Q: The target is a bacterial nucleotidyltransferase domain-containing protein: MTDNEKKNILSKIVERIKNKIDVKEIIVFGSYLKNTAEQDADIDIVVILNETGIANNYKEKFKRKRKVTLLLNDIRKNIPLDILVYSSEEWEKLQQINSSFIKEINMNGLRIA

The starting design is an 85-residue minibinder: MKLSEEERRRLAAKFRRAMRRADRRRRRAGDDPFSPEEARRVYRIYLALLSGDEDEADRIAEAVRNDYYAMAADQLVLIYFDLRD

Co-folded model of the target and the binder:
Amino acid sequence: MTDNEKKNILSKIVERIKNKIDVKEIIVFGSYLKNTAEQDADIDIVVILNETGIANNYKEKFKRKRKVTLLLNDIRKNIPLDILVYSSEEWEKLQQINSSFIKEINMNGLRIA
Amino acid sequence: MKLSEEERRRLAAKFRRAMRRADRRRRRAGDDPFSPEEARRVYRIYLALLSGDEDEADRIAEAVRNDYYAMAADQLVLIYFDLRD
Repeated sequence: MTDNEKKNILSKIVERIKNKIDVKEIIVFGSYLKNTAEQDADIDIVVILNETGIANNYKEKFKRKRKVTLLLNDIRKNIPLDILVYSSEEWEKLQQINSSFIKEINMNGLRIA
Repeated sequence: MKLSEEERRRLAAKFRRAMRRADRRRRRAGDDPFSPEEARRVYRIYLALLSGDEDEADRIAEAVRNDYYAMAADQLVLIYFDLRD
């Protein structure tokens, strides 16, 4: 996949999400960003919504995620896409914990929206 | 609610893929210790979803502490509900 193809896919993802959902931030991370991204490299993204509230169970988490994933169904059929969706409040709590996973996103992720 | 045979096959394939990706990401990070117990928790979520026990899947998912395996669990739950819709 060329750099232009990568940029086009990411731009399409951003446009679809922002047209329908009030997002604070979209970050791409992981192997997709590396020069050596493999042909089978997944797109890993974090979508941080402009909403508060912490999901108390997986059904609430699923509702939040589904708002985003439904917009991307055709892309998800053709390209492996892992999507994390958080409220602003949830994301702030994750920043306070600052696990190695969150550190990786903060240090090496690319904000695309 | 009981998944059809095809839905169970799809969930199984997605579970295996999610676990391989979690393992790959964890190894590339280089600083996250492997925990067989966290991997077993994701497997138990998978089994709970296969049996339609959404409450059990939720309880186990809340206990997952490793971010890479939590990502795998989240993907499984997403796929499960996509199959039901």

A: All structures and effects here come from comparing computed predictions, not from measurements.

Q: Does the binder variant Y68V represent an improvement in binding?

A: No, a predicted regression. Y68, on helix 4, rests against target F101, and with valine the binder has no reliable placement. The small side chain probably cannot replace that contact between aromatic rings.

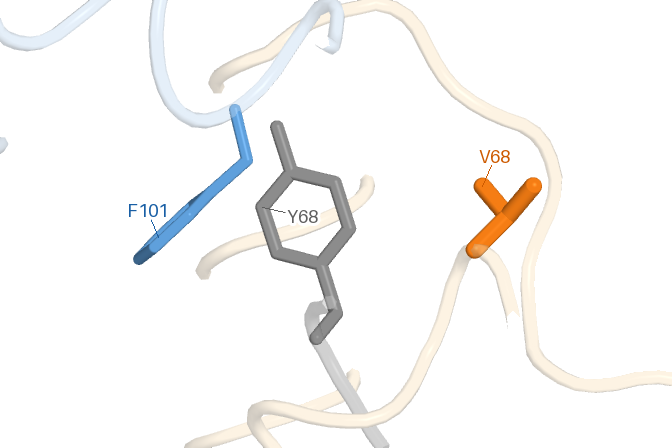
Y68V is overlaid on the earlier pose beside target F101, with the old side chain gray, the new one orange and target residues blue. Only one of the repeated predictions is pictured each time, with dashes for its possible hydrogen bonds; the description keeps to bonds found in a majority of the models.

Q: Is E62N an upgrade over the best design so far?

A: No, it's predicted to be a sideways move. E62, on helix 3, only grazes target N56 and N57, and asparagine makes no lasting contact. Helix 4 gains some contacts and loses others.

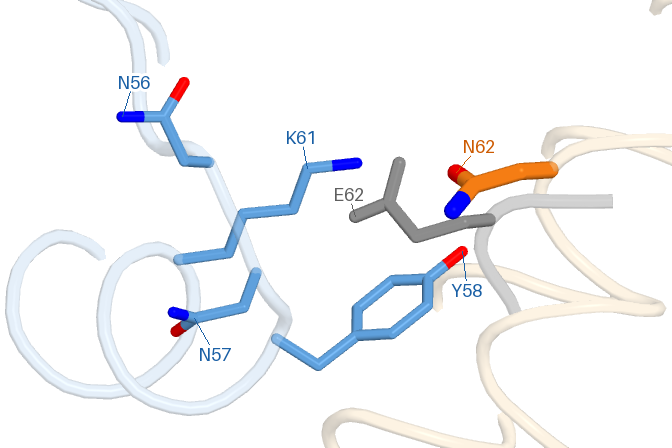
E62N is shown with target N56, N57, Y58 and K61.

Q: Assume R17I+E54Y+D55Q+E62A is introduced. Is binding predicted to drop?

A: Yes, it's predicted to drop, and the binding arrangement becomes uncertain. Isoleucine cannot keep R17's salt bridge to target D42, and E54, which touches target Y58, is also replaced. No single change can be blamed.

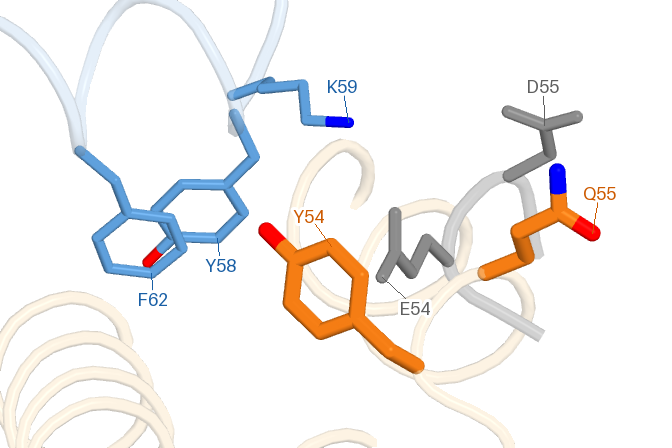
E54Y and D55Q are shown with target Y58, K59 and F62.

Q: Does F81P enhance binding?

A: No, it reduces predicted binding. F81 lies against target Y58 and F62, whereas the variant cannot be placed with confidence. Proline removes the ring and may also distort helix 4.

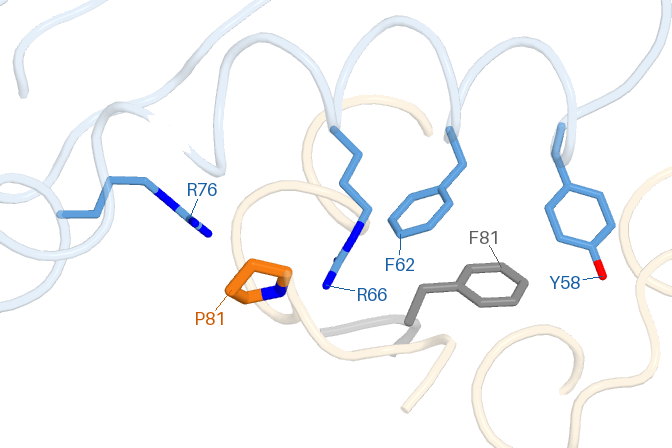
F81P is overlaid on the earlier pose near target Y58 and F62.

Q: Say what R25V does to the interaction.

A: It loosens the modelled interaction. R25, on helix 1, forms salt bridges with target D44 and D82, and no convincing complex emerges with valine. This acidic patch appears to want a long, positive side chain.

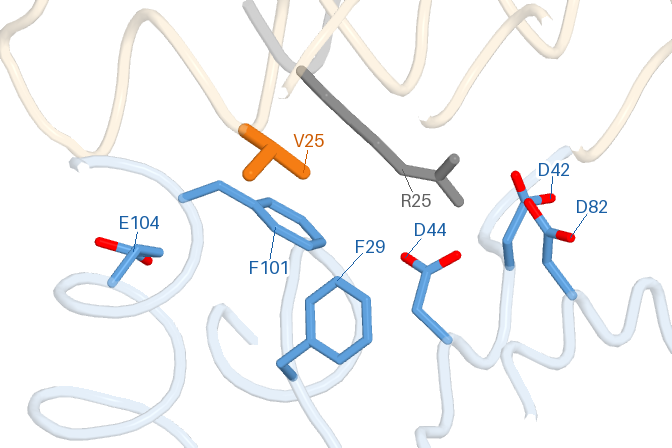
R25V is shown with target D42, D44 and D82.

Q: Does L78I improve binding?

A: No, predicted binding is neither better nor worse. Leucine on helix 4 touches target F62 and T69, while isoleucine leans on target K65, apparently an even trade.

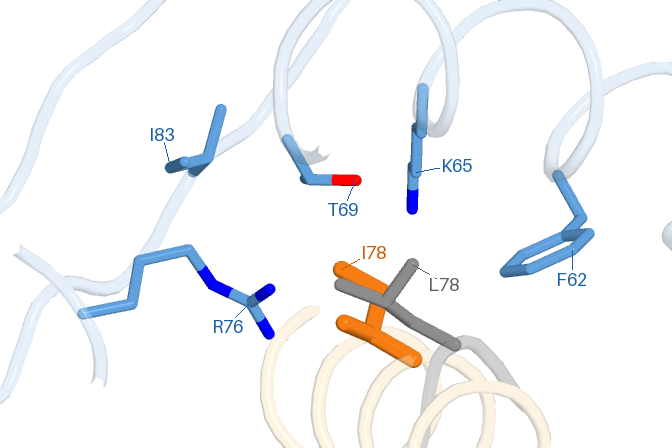
L78I is shown with target F62, K65 and T69.

Q: Is E54I an upgrade?

A: No, the prediction is a sideways move. This helix 3 position loses its packing and backbone hydrogen bond with target Y58, and binder D74 loses its salt bridge to target K65. Those contacts seem dispensable.

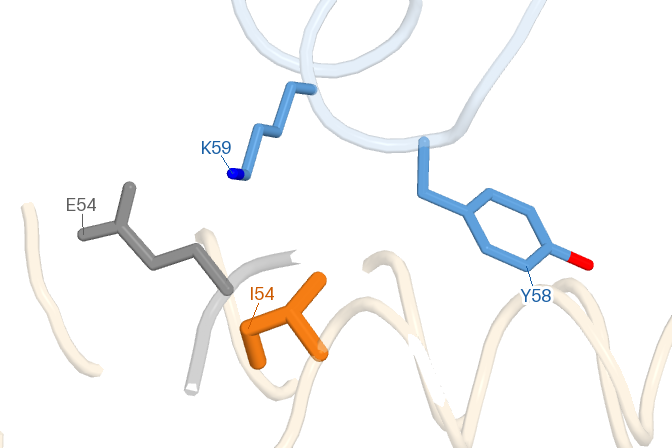
E54I is shown with target Y58 and K59.

Q: Suppose R21Q+D31S+E54A+V77I is introduced. Is binding expected to drop?

A: No, it's expected to stay level. Glutamine replaces R21's salt bridges with hydrogen bonds to target D42 and D82. Binder S31 and A54 make no stable contact, while I77 still meets target Y58. The starting sequence remains the best design so far.

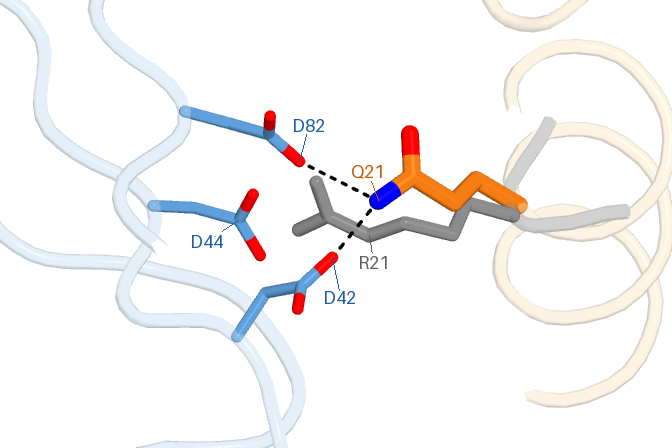
R21Q is shown with target D42, D44 and D82.

Q: Does L78E enhance binding?

A: Yes, it greatly enhances predicted binding and is carried forward. Glutamate keeps leucine's packing against target F62 and adds salt bridges to target K65 and R76, although binder D74 loses its own bridge to that lysine. A site that looks hydrophobic from leucine's contacts thus has a basic rim, which an acid probably complements better.

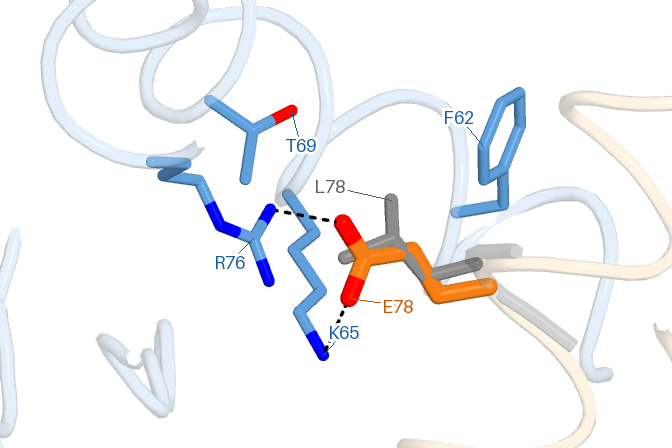
L78E is shown with target F62, K65, T69 and R76.

Q: What does L47E do to the interaction?

A: It loosens the predicted interaction sharply. Neither residue at this helix 2 position has a steady hold on the target, so contacts don't explain the result. A charge there might disturb the binder's own fold.

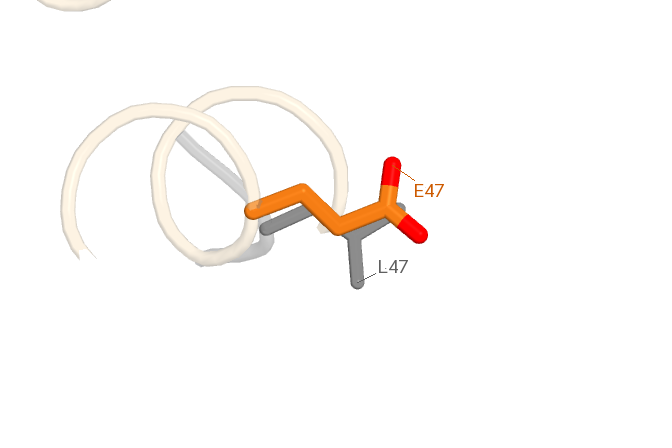
L47E is shown with no target residue close enough to draw.

Q: Does E78D represent an improvement?

A: No, a computed regression. Aspartate keeps the salt bridge to target K65 but loses target R76 and F62. The charge is unchanged, so shorter reach is the likely problem.

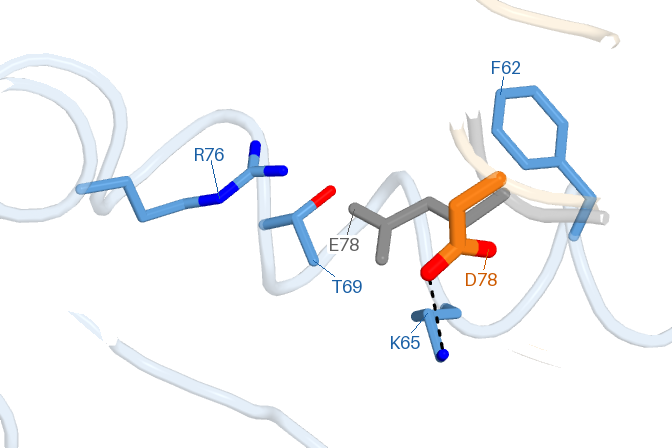
E78D is shown with target F62, K65 and R76.

Q: Is E78Y an upgrade over the best design so far?

A: No, it's a predicted downgrade. Tyrosine spreads across target F62, K65, R66 and T69, hydrogen bonding to R66 and T69, but the salt bridges disappear. Alongside leucine, isoleucine and aspartate, this suggests that the position needs both length and negative charge.

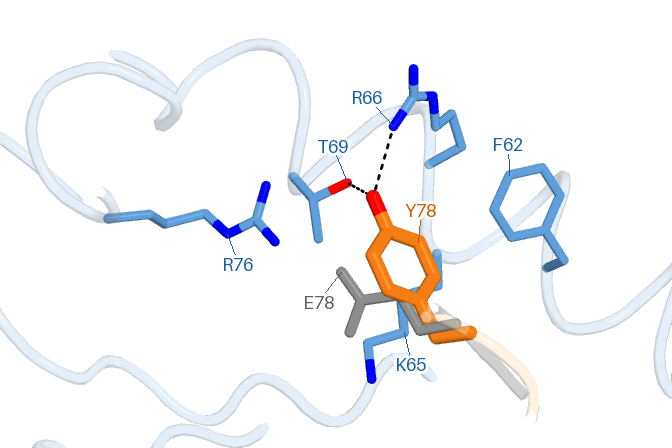
E78Y is shown with target F62, K65, R66, T69 and R76.

Q: Assume D58Y is introduced. Is binding predicted to drop?

A: No, it's predicted to rise, and the change is kept. The aspartate, on helix 3, touches target N57 and hydrogen bonds to the backbone of target Y58. The new ring instead lies against target Y58 and K59, while binder E62 takes over the backbone bond. Some packing is lost elsewhere, but gaining an aromatic contact while retaining that bond may outweigh it.

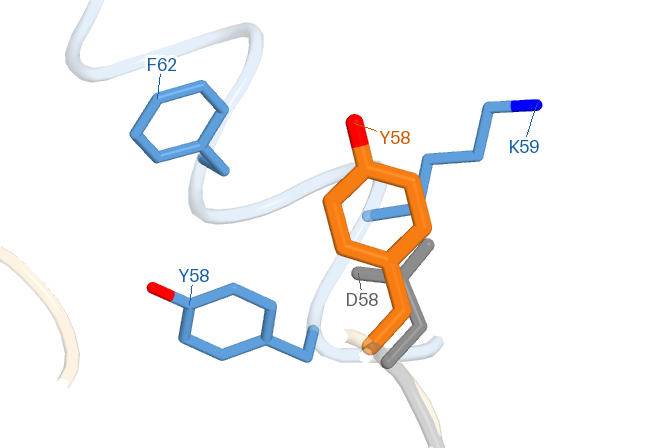
D58Y is shown with target Y58, K59 and F62, with the old binder overlaid on the new pose.

Q: Does R17A+M71R+A73S+Q75E enhance binding?

A: No, it greatly reduces predicted binding. Binder R17's salt bridge to target D42 goes, as do the links from binder R21 and Q75 to target D82. Binder R71 keeps methionine's packing and adds bridges to target D44 and D82, while position 73 stays peripheral. Losing helix 1 contacts and placing E75 near an acidic patch could both hurt, but the effects can't be separated.

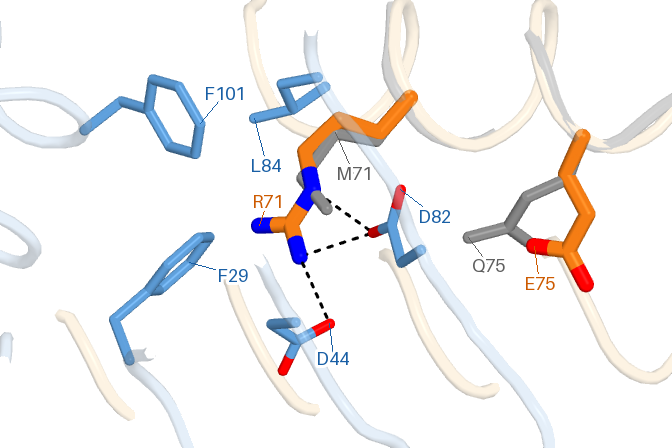
M71R and Q75E are shown with target D44, D82, L84 and F101.

Q: Say what D31F+Y58W+E62Q+F81M does to the interaction.

A: It loosens the modelled interaction considerably. Tryptophan makes broad contact, from target A55 through Y58 and with K61. However, binder loop residue D31's hydrogen bond to target S100 is lost, as is E62's to the target Y58 backbone, and position 81 trades target F62 for Y58. The bigger ring apparently doesn't compensate, though each change's share is unknown.

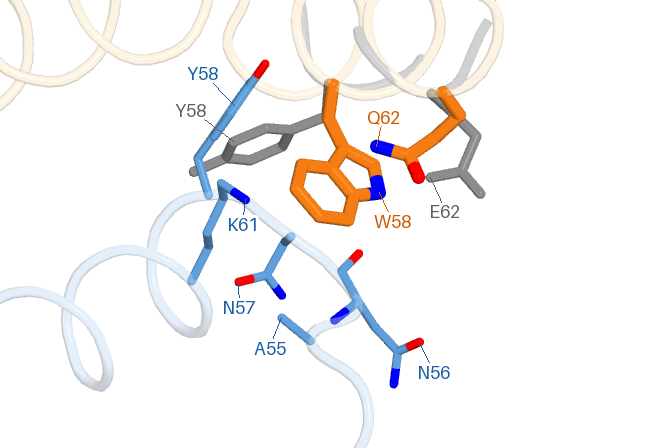
Y58W and E62Q are shown with target N56, N57 and Y58, with the old binder overlaid on the new pose.

Q: Does Y58L+D74I+V77L+E78Y improve binding?

A: No, it's a large predicted regression. All the new side chains touch the target, but E78's salt bridges, which in the best design so far reach target K65, R66 and R76, are gone. So are the hydrogen bonds from binder D74 and E62 to target Y58. E78Y is unfavorable alone, so it probably contributes.

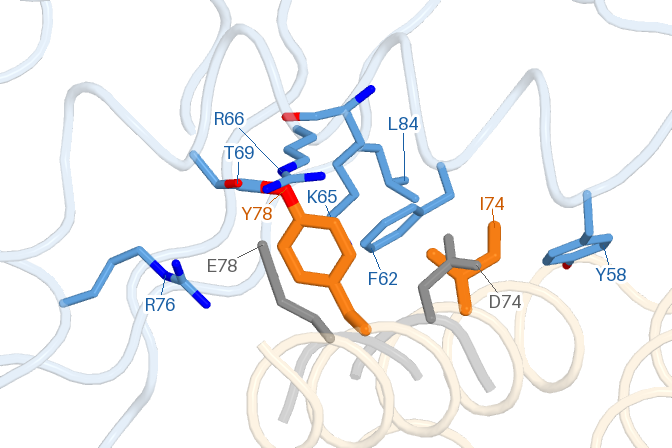
E78Y and D74I are shown with target Y58, F62, K65, R66 and R76.

Q: Is M1N+R21K+V77F+I79A an upgrade?

A: Yes, it's a predicted upgrade, and the whole set is kept. Lysine retains R21's salt bridges to target D42 and D82 and also reaches target D44. Binder F77 offers a larger surface to valine's partners, target Y58 and F62. Positions 1 and 79 make no steady contact before or after. The lysine and the ring are plausible contributors, but neither is tested alone.

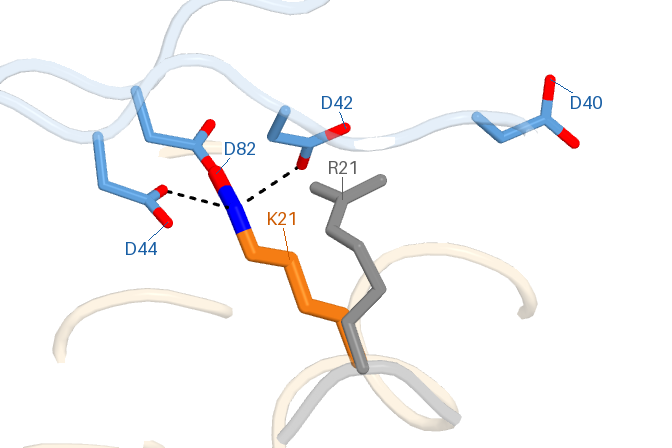
R21K is shown with target D40, D42, D44 and D82.

Q: Which design is best overall?

A: The one carrying M1N+R21K+D58Y+V77F+L78E+I79A. It has a confidently modelled interface and is predicted to bind far better than the start.

Its sequence is: NKLSEEERRRLAAKFRRAMRKADRRRRRAGDDPFSPEEARRVYRIYLALLSGDEDEAYRIAEAVRNDYYAMAADQLFEAYFDLRD

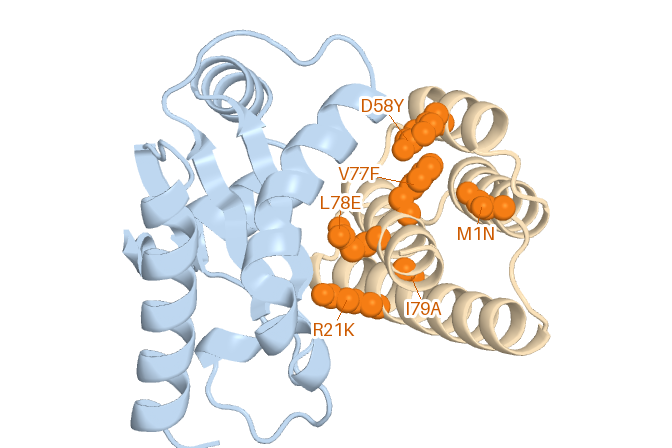
The final complex has the target in pale blue, the binder in pale orange and the changed side chains as orange spheres.

Q: What does this target want from a binder?

A: The predictions favor matched charges on either side of an aromatic and hydrophobic center. On helix 1, positive side chains at 17, 21 and 25 meet target D42, D44 and D82. At the binder's far end, acids at 78, 82 and 85 face target K65, R66 and R76, with glutamate at 78 the clearest single gain.

They also favor rings at binder positions 58, 77 and 81 against the target's Y58 and F62 patch, and binder Y68 and M71 against target F101. Hydrogen bonds from binder D31, E62, D67, D74 and Q75 complete the interface, though their individual worth in the final design is untested.

They disfavor valine at 25 or 68, proline at 81, a shorter or uncharged side chain at 78, and glutamate at 47, even though that position lies outside the interface. Extra packing generally looks like a poor bargain when it costs well-placed salt bridges.